Designing a minibinder against a four helix bundle protein

Our target was a four helix bundle protein from Eubacteriales, or possibly one domain of it. The site lay along its helices, where hydrophobic side chains ran between charged ones.

Here is the target: MIGPIVEQSIEFGVDIVEYYKWLVYEKKEFVLSKQILRSGTSIGANVHEGNFAVSRNDFIYRMQIALKEASETEYWLIILAKTGFLPQNFHSLKNKCTSLKKMLISTLNTAKNKN

And here is the starting binder, 85 residues long: DDDDDDEELEEFLEDIGDILKDLAIMLMDFMPENSDDANSEEAKKAKRLGDEILDSEPFSSETLDKFFELLKVVKDFFKKRREKS

Predicted complex (target, then binder):
């Protein structure tokens, strides 16, 4: 469970940085590109920190932050797409982001166990 | 007006620089922990690029180029893992 989410969140972060490169160098978008860069790469950073959590509550905290960042990234993807910055791989990015959100929700449910 | 533009650019680079340096550290740790061989050429290249990125002062366009090169190493690593499995 956690191994696939670590790998996929890092891969998604890489895809976000490449989208950021296109936004900045090709489209000269300097405002929302920074927002999506921060949120999109923070997913993997928090998932990775979860591997070194010192308690169940610390792990839950890190995964909750990652979920918030994934939701924010999804929001920025939609806004950028609707405002003239639609990338060719939008559906891939959107699907990967949705998949990460689903995995994070499942992970959080398991970590919180019976409640 | 021009001073504001220069200051905004410097602030922009500092903002993304911290984010990307943190990611570089994570990628440097991830590669050897998840390689079949910690001495692999991709793990060695990732470490070299990561060290160069972290030694940068301040985070420049040249540093950003090195970061994109590091991303290519990581992408190739994931591609190899998918082909292997």
């Amino acid at each position: 469970m956690i191994g696939p989410i670590v790998e996929q969140s890092i891969e998604f972060g890489v895809d976000i940085v490449e989208y950021y490169k296109w936004l900045v160098y090709e489209k000269k978008e300097f405002v929302l590109s920074k927002q999506i860069l921060r949120s999109g790469t923070s997913i993997g950073a928090n998932v990775h920190e979860g591997n070194f959590a010192v308690s169940r509550n610390d792990f839950i905290y890190r995964m909750q932050i990652a979920l918030k960042e994934a939701s924010e990234t999804e929001y920025w993807l939609i806004i950028l797409a609707k405002t003239g910055f639609l990338p060719q791989n939008f559906h891939s990015l959107k699907n990967k982001c949705t998949s990460l959100k689903k995995m994070l929700i499942s992970t959080l449910n398991t970590a919180k166990n019976k409640n | 007006d021009d001073d504001d533009d220069d200051e905004e650019l410097e602030e922009f680079l500092e903002d993304i620089g911290d984010i990307l340096k943190d990611l570089a550290i994570m990628l440097m740790d991830f590669m050897p922990e998840n390689s079949d061989d910690a001495n692999s050429e991709e793990a060695k290249k990732a470490k070299r690029l990561g060290d160069e990125i972290l030694d940068s002062e301040p985070f420049s366009s040249e540093t950003l180029d090195k970061f994109f090169e590091l991303l290519k190493v990581v992408k190739d690593f994931f591609k190899k893992r998918r082909e292997k499995s």

Every structure and binding outcome that follows was computed, and none was measured. The binder's first helix reached from target Tyr20 past Leu37 and Thr41 to His48, while its third covered target Val14 and Val17 and paired with nearby glutamates. Each mutant was made from the best design so far, which we will call the baseline.

1. We begin in the first helix, with p.Asp15Tyr and p.Ile19Trp. Binder Asp15 had grazed target Lys34, and Ile19 had rested on target Arg38. Predicted affinity fell. No reliable pose emerged, so we can only suppose that the added aromatic bulk was hard to accommodate.

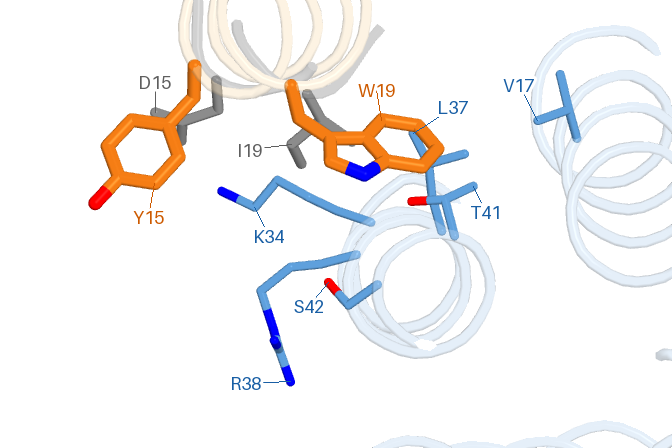
The replacements p.Asp15Tyr and p.Ile19Trp, with old side chains gray, new ones orange, and target residues including Lys34, Leu37 and Arg38 blue. Here and below, any dashes link polar atoms that lie close in one sampled model; a bond that most other predictions lack is treated as absent in the text.

2. Next came p.Leu20Phe in the first helix and p.Leu71Gln in the third. Leu20 had touched target Leu37, and Leu71 target Val14 and Val17. This mutant was expected to be a far weaker binder, and its placement was uncertain. The ring may have crowded its neighbours, or the polar amide may have suited the valines poorly.

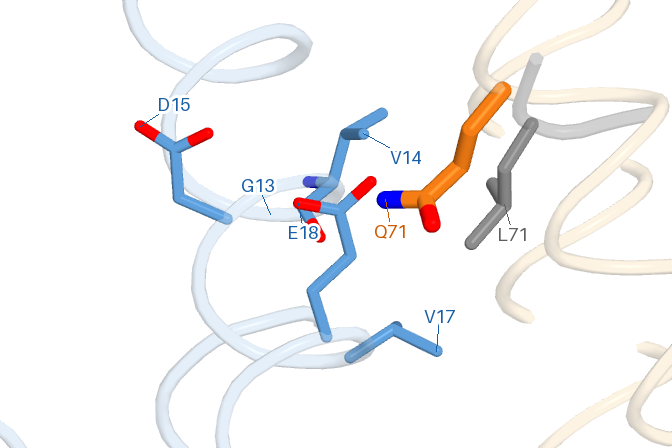
The replacement p.Leu71Gln near target Val14, Val17 and Glu18.

3. What about p.Leu71Tyr alone, at that same leucine over target Val14 and Val17? Predicted affinity hardly moved, and the baseline stood. Tyrosine lay against target Glu11 and Val14. Binder Arg82 gained a salt bridge to target Glu7, while binder Lys75 lost its bridge to target Glu18, so gains and losses perhaps cancelled.

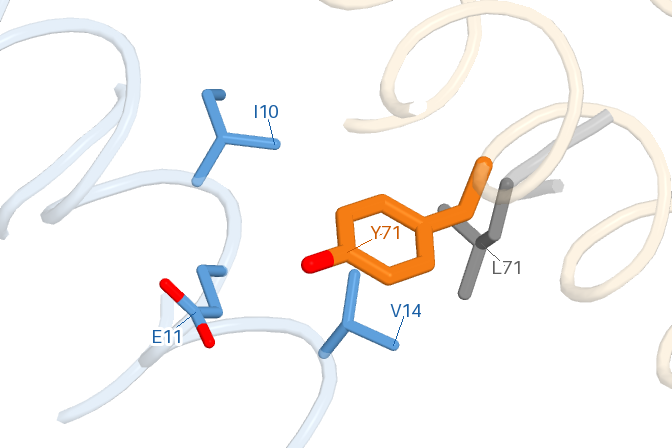
The replacement p.Leu71Tyr with target Ile10, Glu11 and Val14.

4. This mutant combined p.Glu33Lys and p.Phe78Tyr. Glu33, in the first helix, had brushed target His48; Phe78, in the third, had covered target Glu7, Ile10 and Glu11. The pair was predicted to weaken binding. Without a dependable pose, both the charge reversal and the added hydroxyl remained possible causes.

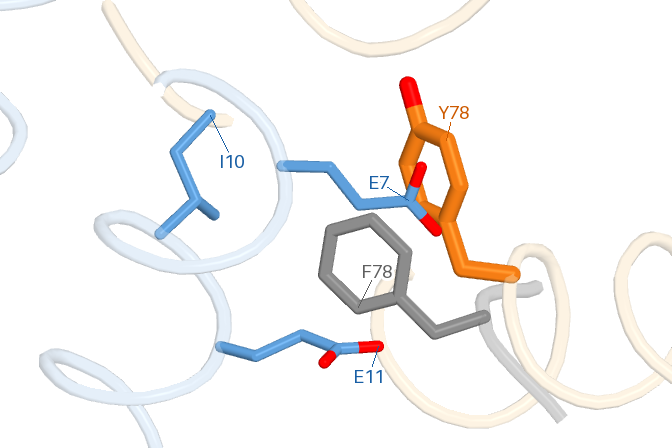
The replacement p.Phe78Tyr beside target Glu7, Ile10 and Glu11.

5. Now consider p.Leu27Val and p.Glu33Trp, at first-helix residues that had only skimmed target Ile10 and His48, respectively. Predicted affinity dropped, and no convincing complex was found. Valine favors helices less than leucine does, which may have mattered, though the bulky tryptophan could equally have been responsible.

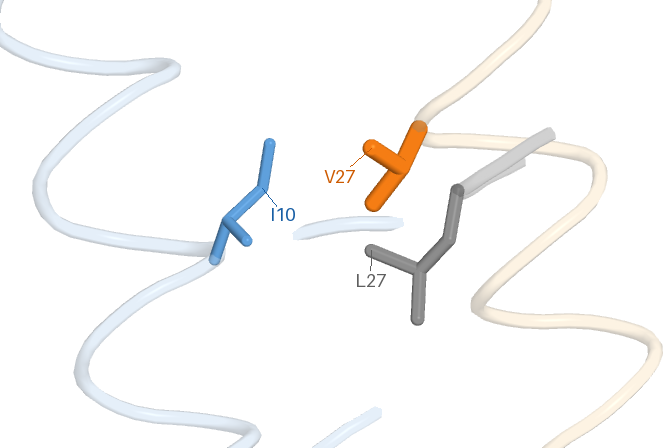
The replacement p.Leu27Val near target Ile10.

6. Two side chains shrank with p.Met26Thr and p.Phe78Leu. Met26, in the first helix, had reached target Ile10, Gly44, Ala45 and His48, and Phe78 target Glu7, Ile10 and Glu11. Predicted binding was about the same, and neither was kept. Threonine retained only target His48, and leucine the two glutamates, suggesting that some of the original packing was dispensable.

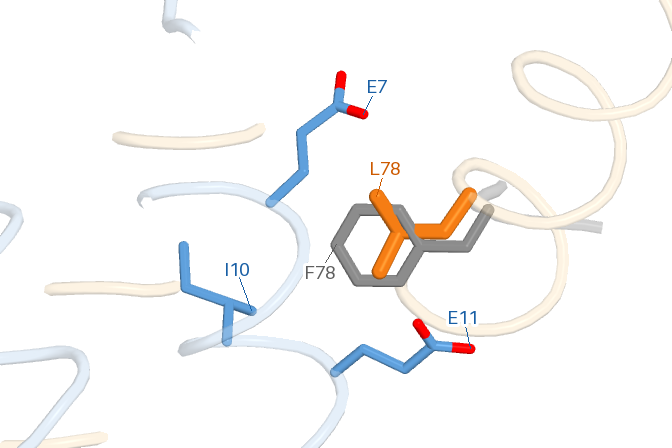
The replacement p.Phe78Leu with target Glu7, Ile10 and Glu11.

7. In the first helix, p.Leu23Phe changed a leucine that had leaned on target Thr41. Predicted affinity rose, and this became the baseline. Phenylalanine kept that contact and also reached target Gly13. Glycine has no side chain and can leave a hollow on a helix, which the larger ring probably filled.

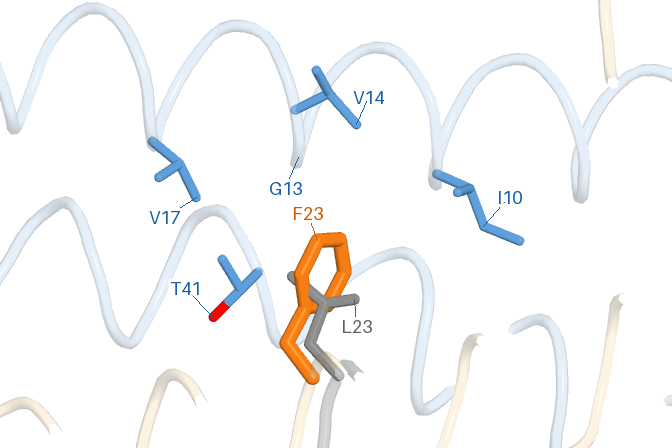
The replacement p.Leu23Phe among target Gly13, Val14, Val17 and Thr41.

8. Then came p.Asp15Tyr with p.Phe23Leu. In this baseline, binder Asp15 had formed a salt bridge with target Lys34, and Phe23 had spanned target Gly13 and Thr41. The mutant was expected to be a weaker binder. Tyrosine packed against the lysine, while leucine made only glancing contact with target Val17 and Thr41. Losing the ring likely hurt, given mutant 7, and losing the charge pair may have too.

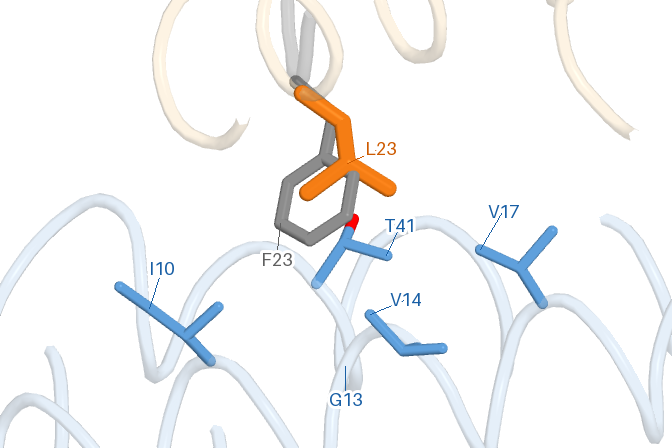
The replacement p.Phe23Leu among target Gly13, Val17 and Thr41.

9. Two rings became more polar with p.Phe23His and p.Phe67Tyr. Phe23 had met target Gly13 and Thr41, and Phe67, in the third helix, target Val17. Predicted affinity declined. Tyrosine kept the valine, but histidine held only the threonine, which fitted the idea that the space over the glycine preferred a large nonpolar ring. The tyrosine's share could not be separated.

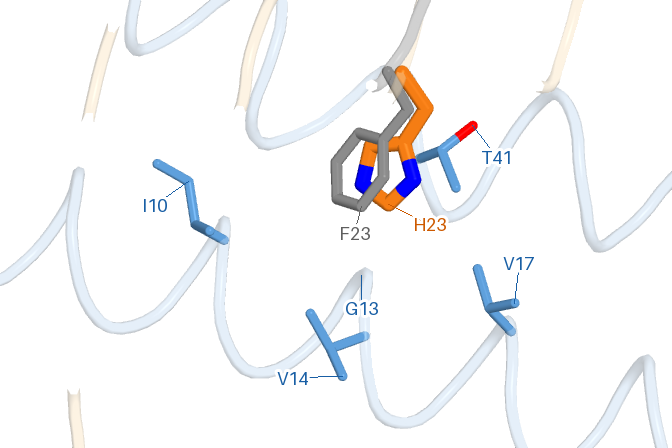
The replacement p.Phe23His near target Gly13, Val17 and Thr41.

10. Take p.Leu27Arg together with p.Lys75Arg. Leu27 had lightly touched target Ile10; Lys75, in the third helix, had lain on target Val14 and paired with target Glu18. These replacements were predicted to weaken binding greatly. No trustworthy pose was obtained, but putting a charge in place of hydrophobic Leu27 was the more drastic change, and so the likelier cause.

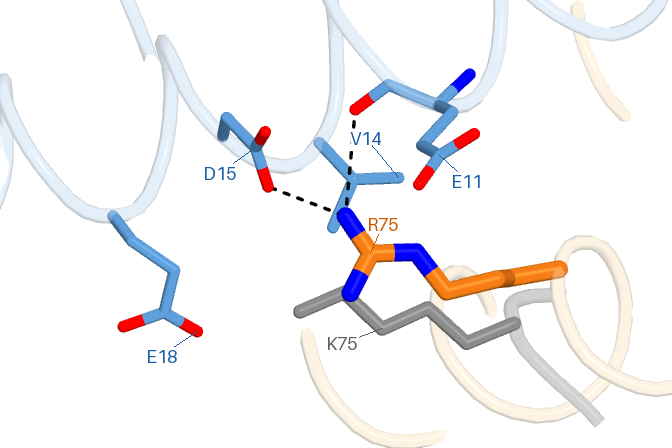
The replacement p.Lys75Arg with target Val14, Asp15 and Glu18.

11. The following mutant carried p.Phe12Leu in the first helix and p.Phe68Tyr in the third. Phe12 had nestled against target Tyr20, Val24 and Phe30, and Phe68 against target Val17 and Lys21. Predicted affinity held level, leaving the baseline in place. Leucine traded target Phe30 for Lys34, and tyrosine kept both partners, so enough packing apparently survived.

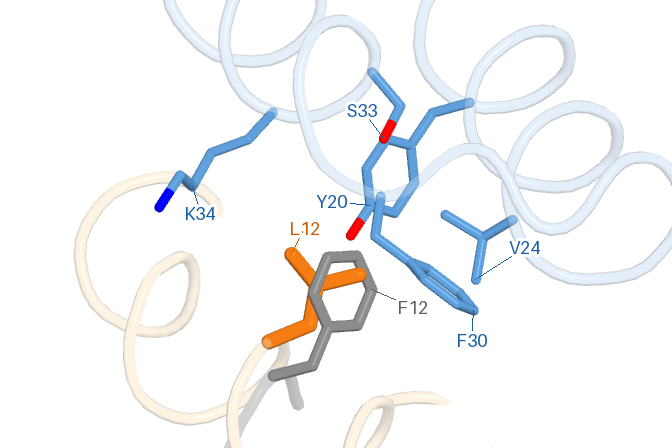
The replacement p.Phe12Leu among target Tyr20, Val24, Phe30 and Lys34.

12. Here p.Leu27Lys accompanied p.Leu71Tyr. Leu27 had grazed target Ile10, while Leu71 had covered target Val14 and Val17. Predicted affinity fell sharply, and the binder could not be placed reliably. Since Tyr71 had been tolerated on the earlier baseline, suspicion fell on the charge at position 27, where leucine may have supported the binder's own fold.

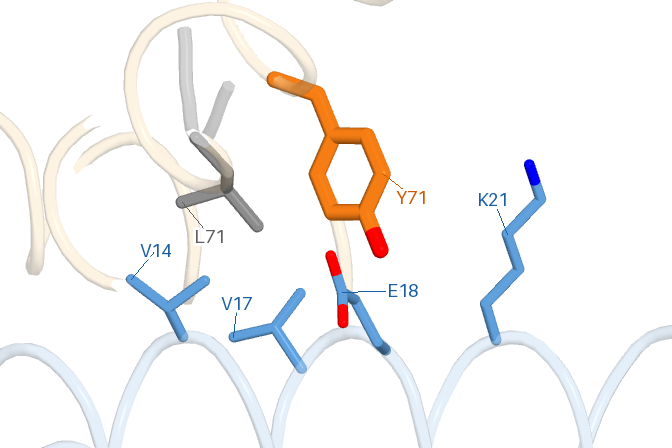
The replacement p.Leu71Tyr near target Val14, Val17, Glu18 and Lys21.

13. With p.Met26Ser and p.Phe78Asn, we return to two residues sharing target Ile10. Met26 had also touched target His48, and Phe78 target Glu7 and Glu11. The result was expected to be a much weaker binder, with no settled pose. Threonine and leucine had been tolerated here, so this more polar pair perhaps removed too much hydrophobic surface or destabilized the helices.

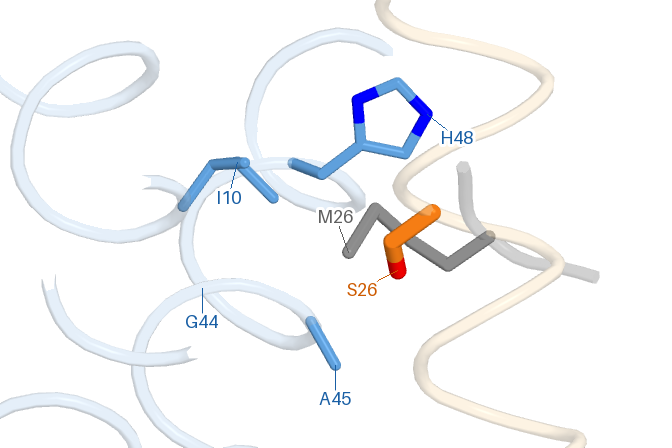
The replacement p.Met26Ser with target Ile10, Gly44, Ala45 and His48.

14. Both p.Leu71Phe and p.Arg82Lys lay in the third helix. Leu71 had sat on target Val14 and Val17, and Arg82 had formed a salt bridge with target Glu11. Together they were predicted to weaken binding. Phenylalanine kept only target Val14, and lysine found no lasting partner, possibly because of its shorter reach. Either loss could have contributed.

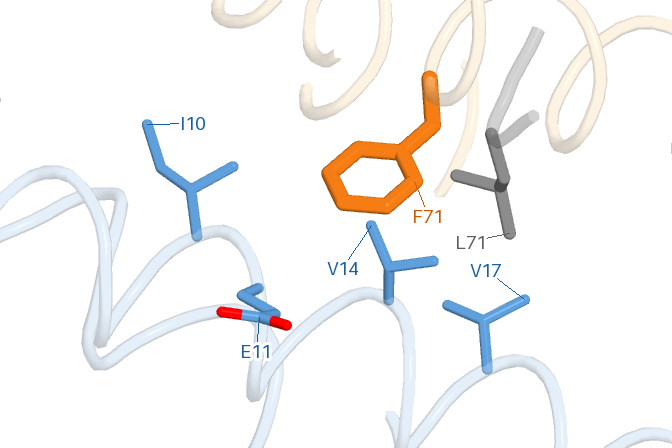
The replacement p.Leu71Phe beside target Glu11, Val14 and Val17.

15. Next, p.Leu20Met and p.Phe68Ile exchanged hydrophobic side chains. Leu20 had contacted target Leu37, and Phe68 target Val17 and Lys21. Predicted affinity went down. Yet those contacts all persisted, methionine added target Tyr20, and binder Asp65 gained a salt bridge to target Lys21. The contacts did not explain this result.

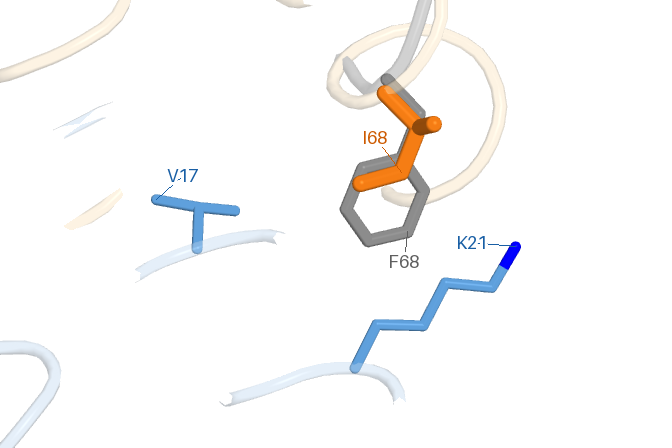
The replacement p.Phe68Ile with target Val17 and Lys21.

16. Now consider p.Phe12Tyr with p.Lys75Arg. Phe12 had touched target Tyr20, Val24 and Phe30; Lys75 had rested on target Val14 and bridged to target Glu18. This mutant was expected to be a far stronger binder, and both replacements entered the baseline. Tyrosine hydrogen-bonded to target Tyr20 and lay against target Phe30 and Lys34. Arginine kept the valine and formed a salt bridge with target Asp15, while binder Phe68 and Val74 picked up target Tyr25 and Val14, respectively. The new polar contacts plausibly helped, though neither replacement was tested alone. Arginine's presence here also pointed further toward position 27 as the trouble in mutant 10.

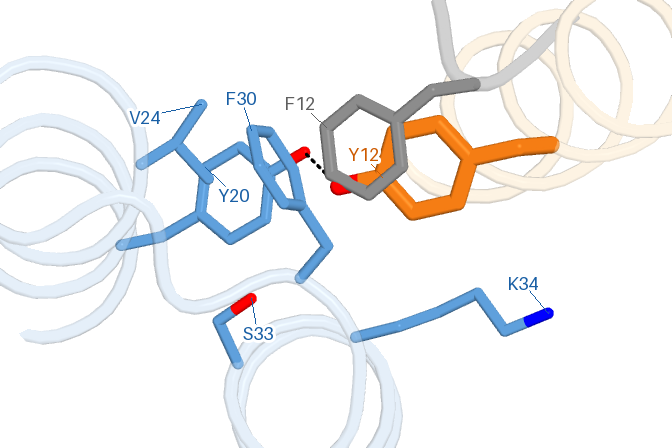
The replacement p.Phe12Tyr among target Tyr20, Val24, Phe30 and Lys34.

17. In the binder's N-terminal loop, p.Asp2Thr and p.Asp4Met changed two aspartates that had made no consistent contact with the target. They were predicted to strengthen binding, and both were carried forward. Each new side chain settled against Phe30 in a target loop, whose aromatic ring presumably suited their nonpolar groups better than it suited carboxylates.

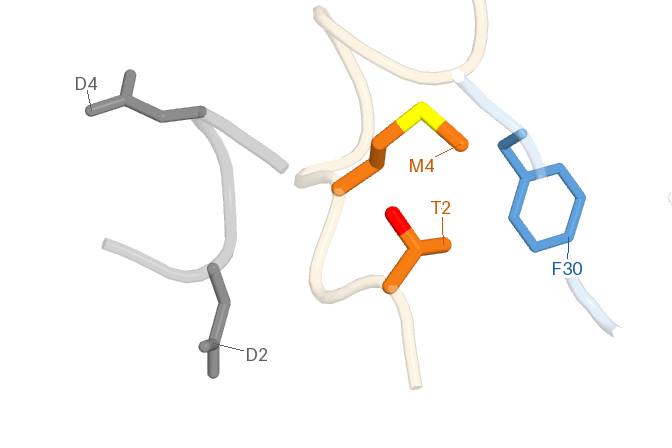
The replacements p.Asp2Thr and p.Asp4Met near target Phe30.

18. Then p.Met4Phe was paired with p.Arg81Asn. Met4 had touched target Phe30, while Arg81, in the third helix, had packed against target Glu7 and formed a salt bridge with it. Predicted affinity fell steeply. The new phenylalanine still met target Phe30, but asparagine had no stable partner on the target. The lost charge pair seemed the likelier cause, although it was not isolated.

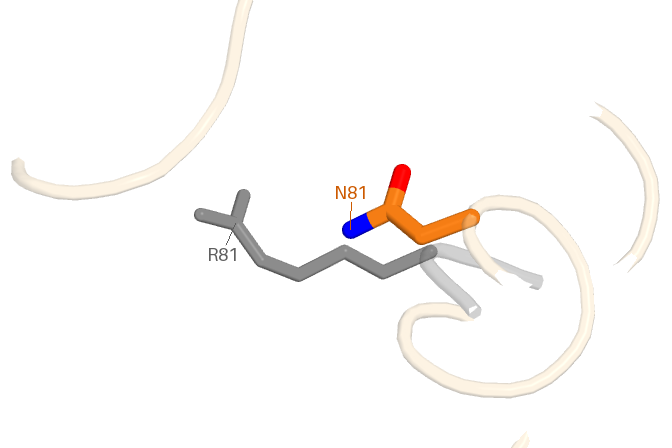
The replacement p.Arg81Asn, with no target residue near enough to be drawn.

19. This mutant joined p.Met26Thr with p.Leu71Ile. Met26 had contacted target Ile10 and His48, and Leu71 target Val14 and Val17. Predicted affinity was essentially unchanged, so the baseline stayed. Both new residues kept those partners. Binder Glu33 gained a hydrogen bond to target His48, while binder Arg75 lost target Val14 and Asp15, perhaps an even trade.

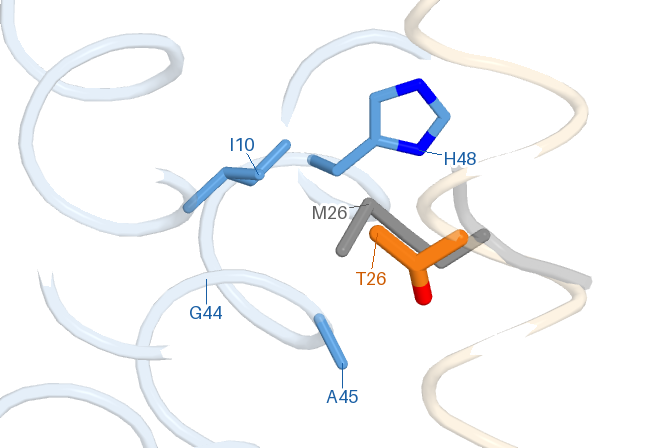
The replacement p.Met26Thr beside target Ile10, Gly44, Ala45 and His48.

The best design overall was therefore mutant 17, carrying p.Asp2Thr, p.Asp4Met, p.Phe12Tyr, p.Leu23Phe and p.Lys75Arg. It was expected to be a far stronger binder than the starting design, and its interface was modelled with confidence.

Here is its sequence: DTDMDDEELEEYLEDIGDILKDFAIMLMDFMPENSDDANSEEAKKAKRLGDEILDSEPFSSETLDKFFELLKVVRDFFKKRREKS

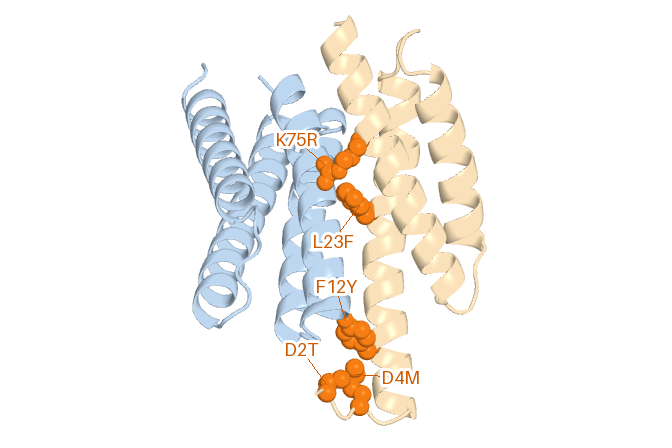
The whole final complex, with the target pale blue, the binder pale orange, and side chains that differ from the start as orange spheres.

So what did this target want from a binder? At the centre, the predictions favored hydrophobic packing, with phenylalanine at binder position 23 over target Gly13 and Thr41. Around it, binder Ile16, Ile19 and Leu20 covered target Leu37, while binder Phe67 and Leu71 covered target Val17. At one end, they favored uncharged threonine and methionine at binder positions 2 and 4, against target Phe30.

They also favored well-placed polar groups. Binder Tyr12 and Arg75, adopted together, supplied a hydrogen bond to target Tyr20 and salt bridges to target Asp15 and Glu18. Long, positive arginines at binder positions 81 and 82 faced target Glu7 and Glu11, and the binder's own Asp15 paired with target Lys34.

The cautions were less certain, because they came from paired replacements. In the binder, the predictions argued against a positive charge at 27, bulky rings at 15 and 19 together, glutamine at 71, small polar residues at both 26 and 78, and shorter side chains in place of the arginines at 81 and 82.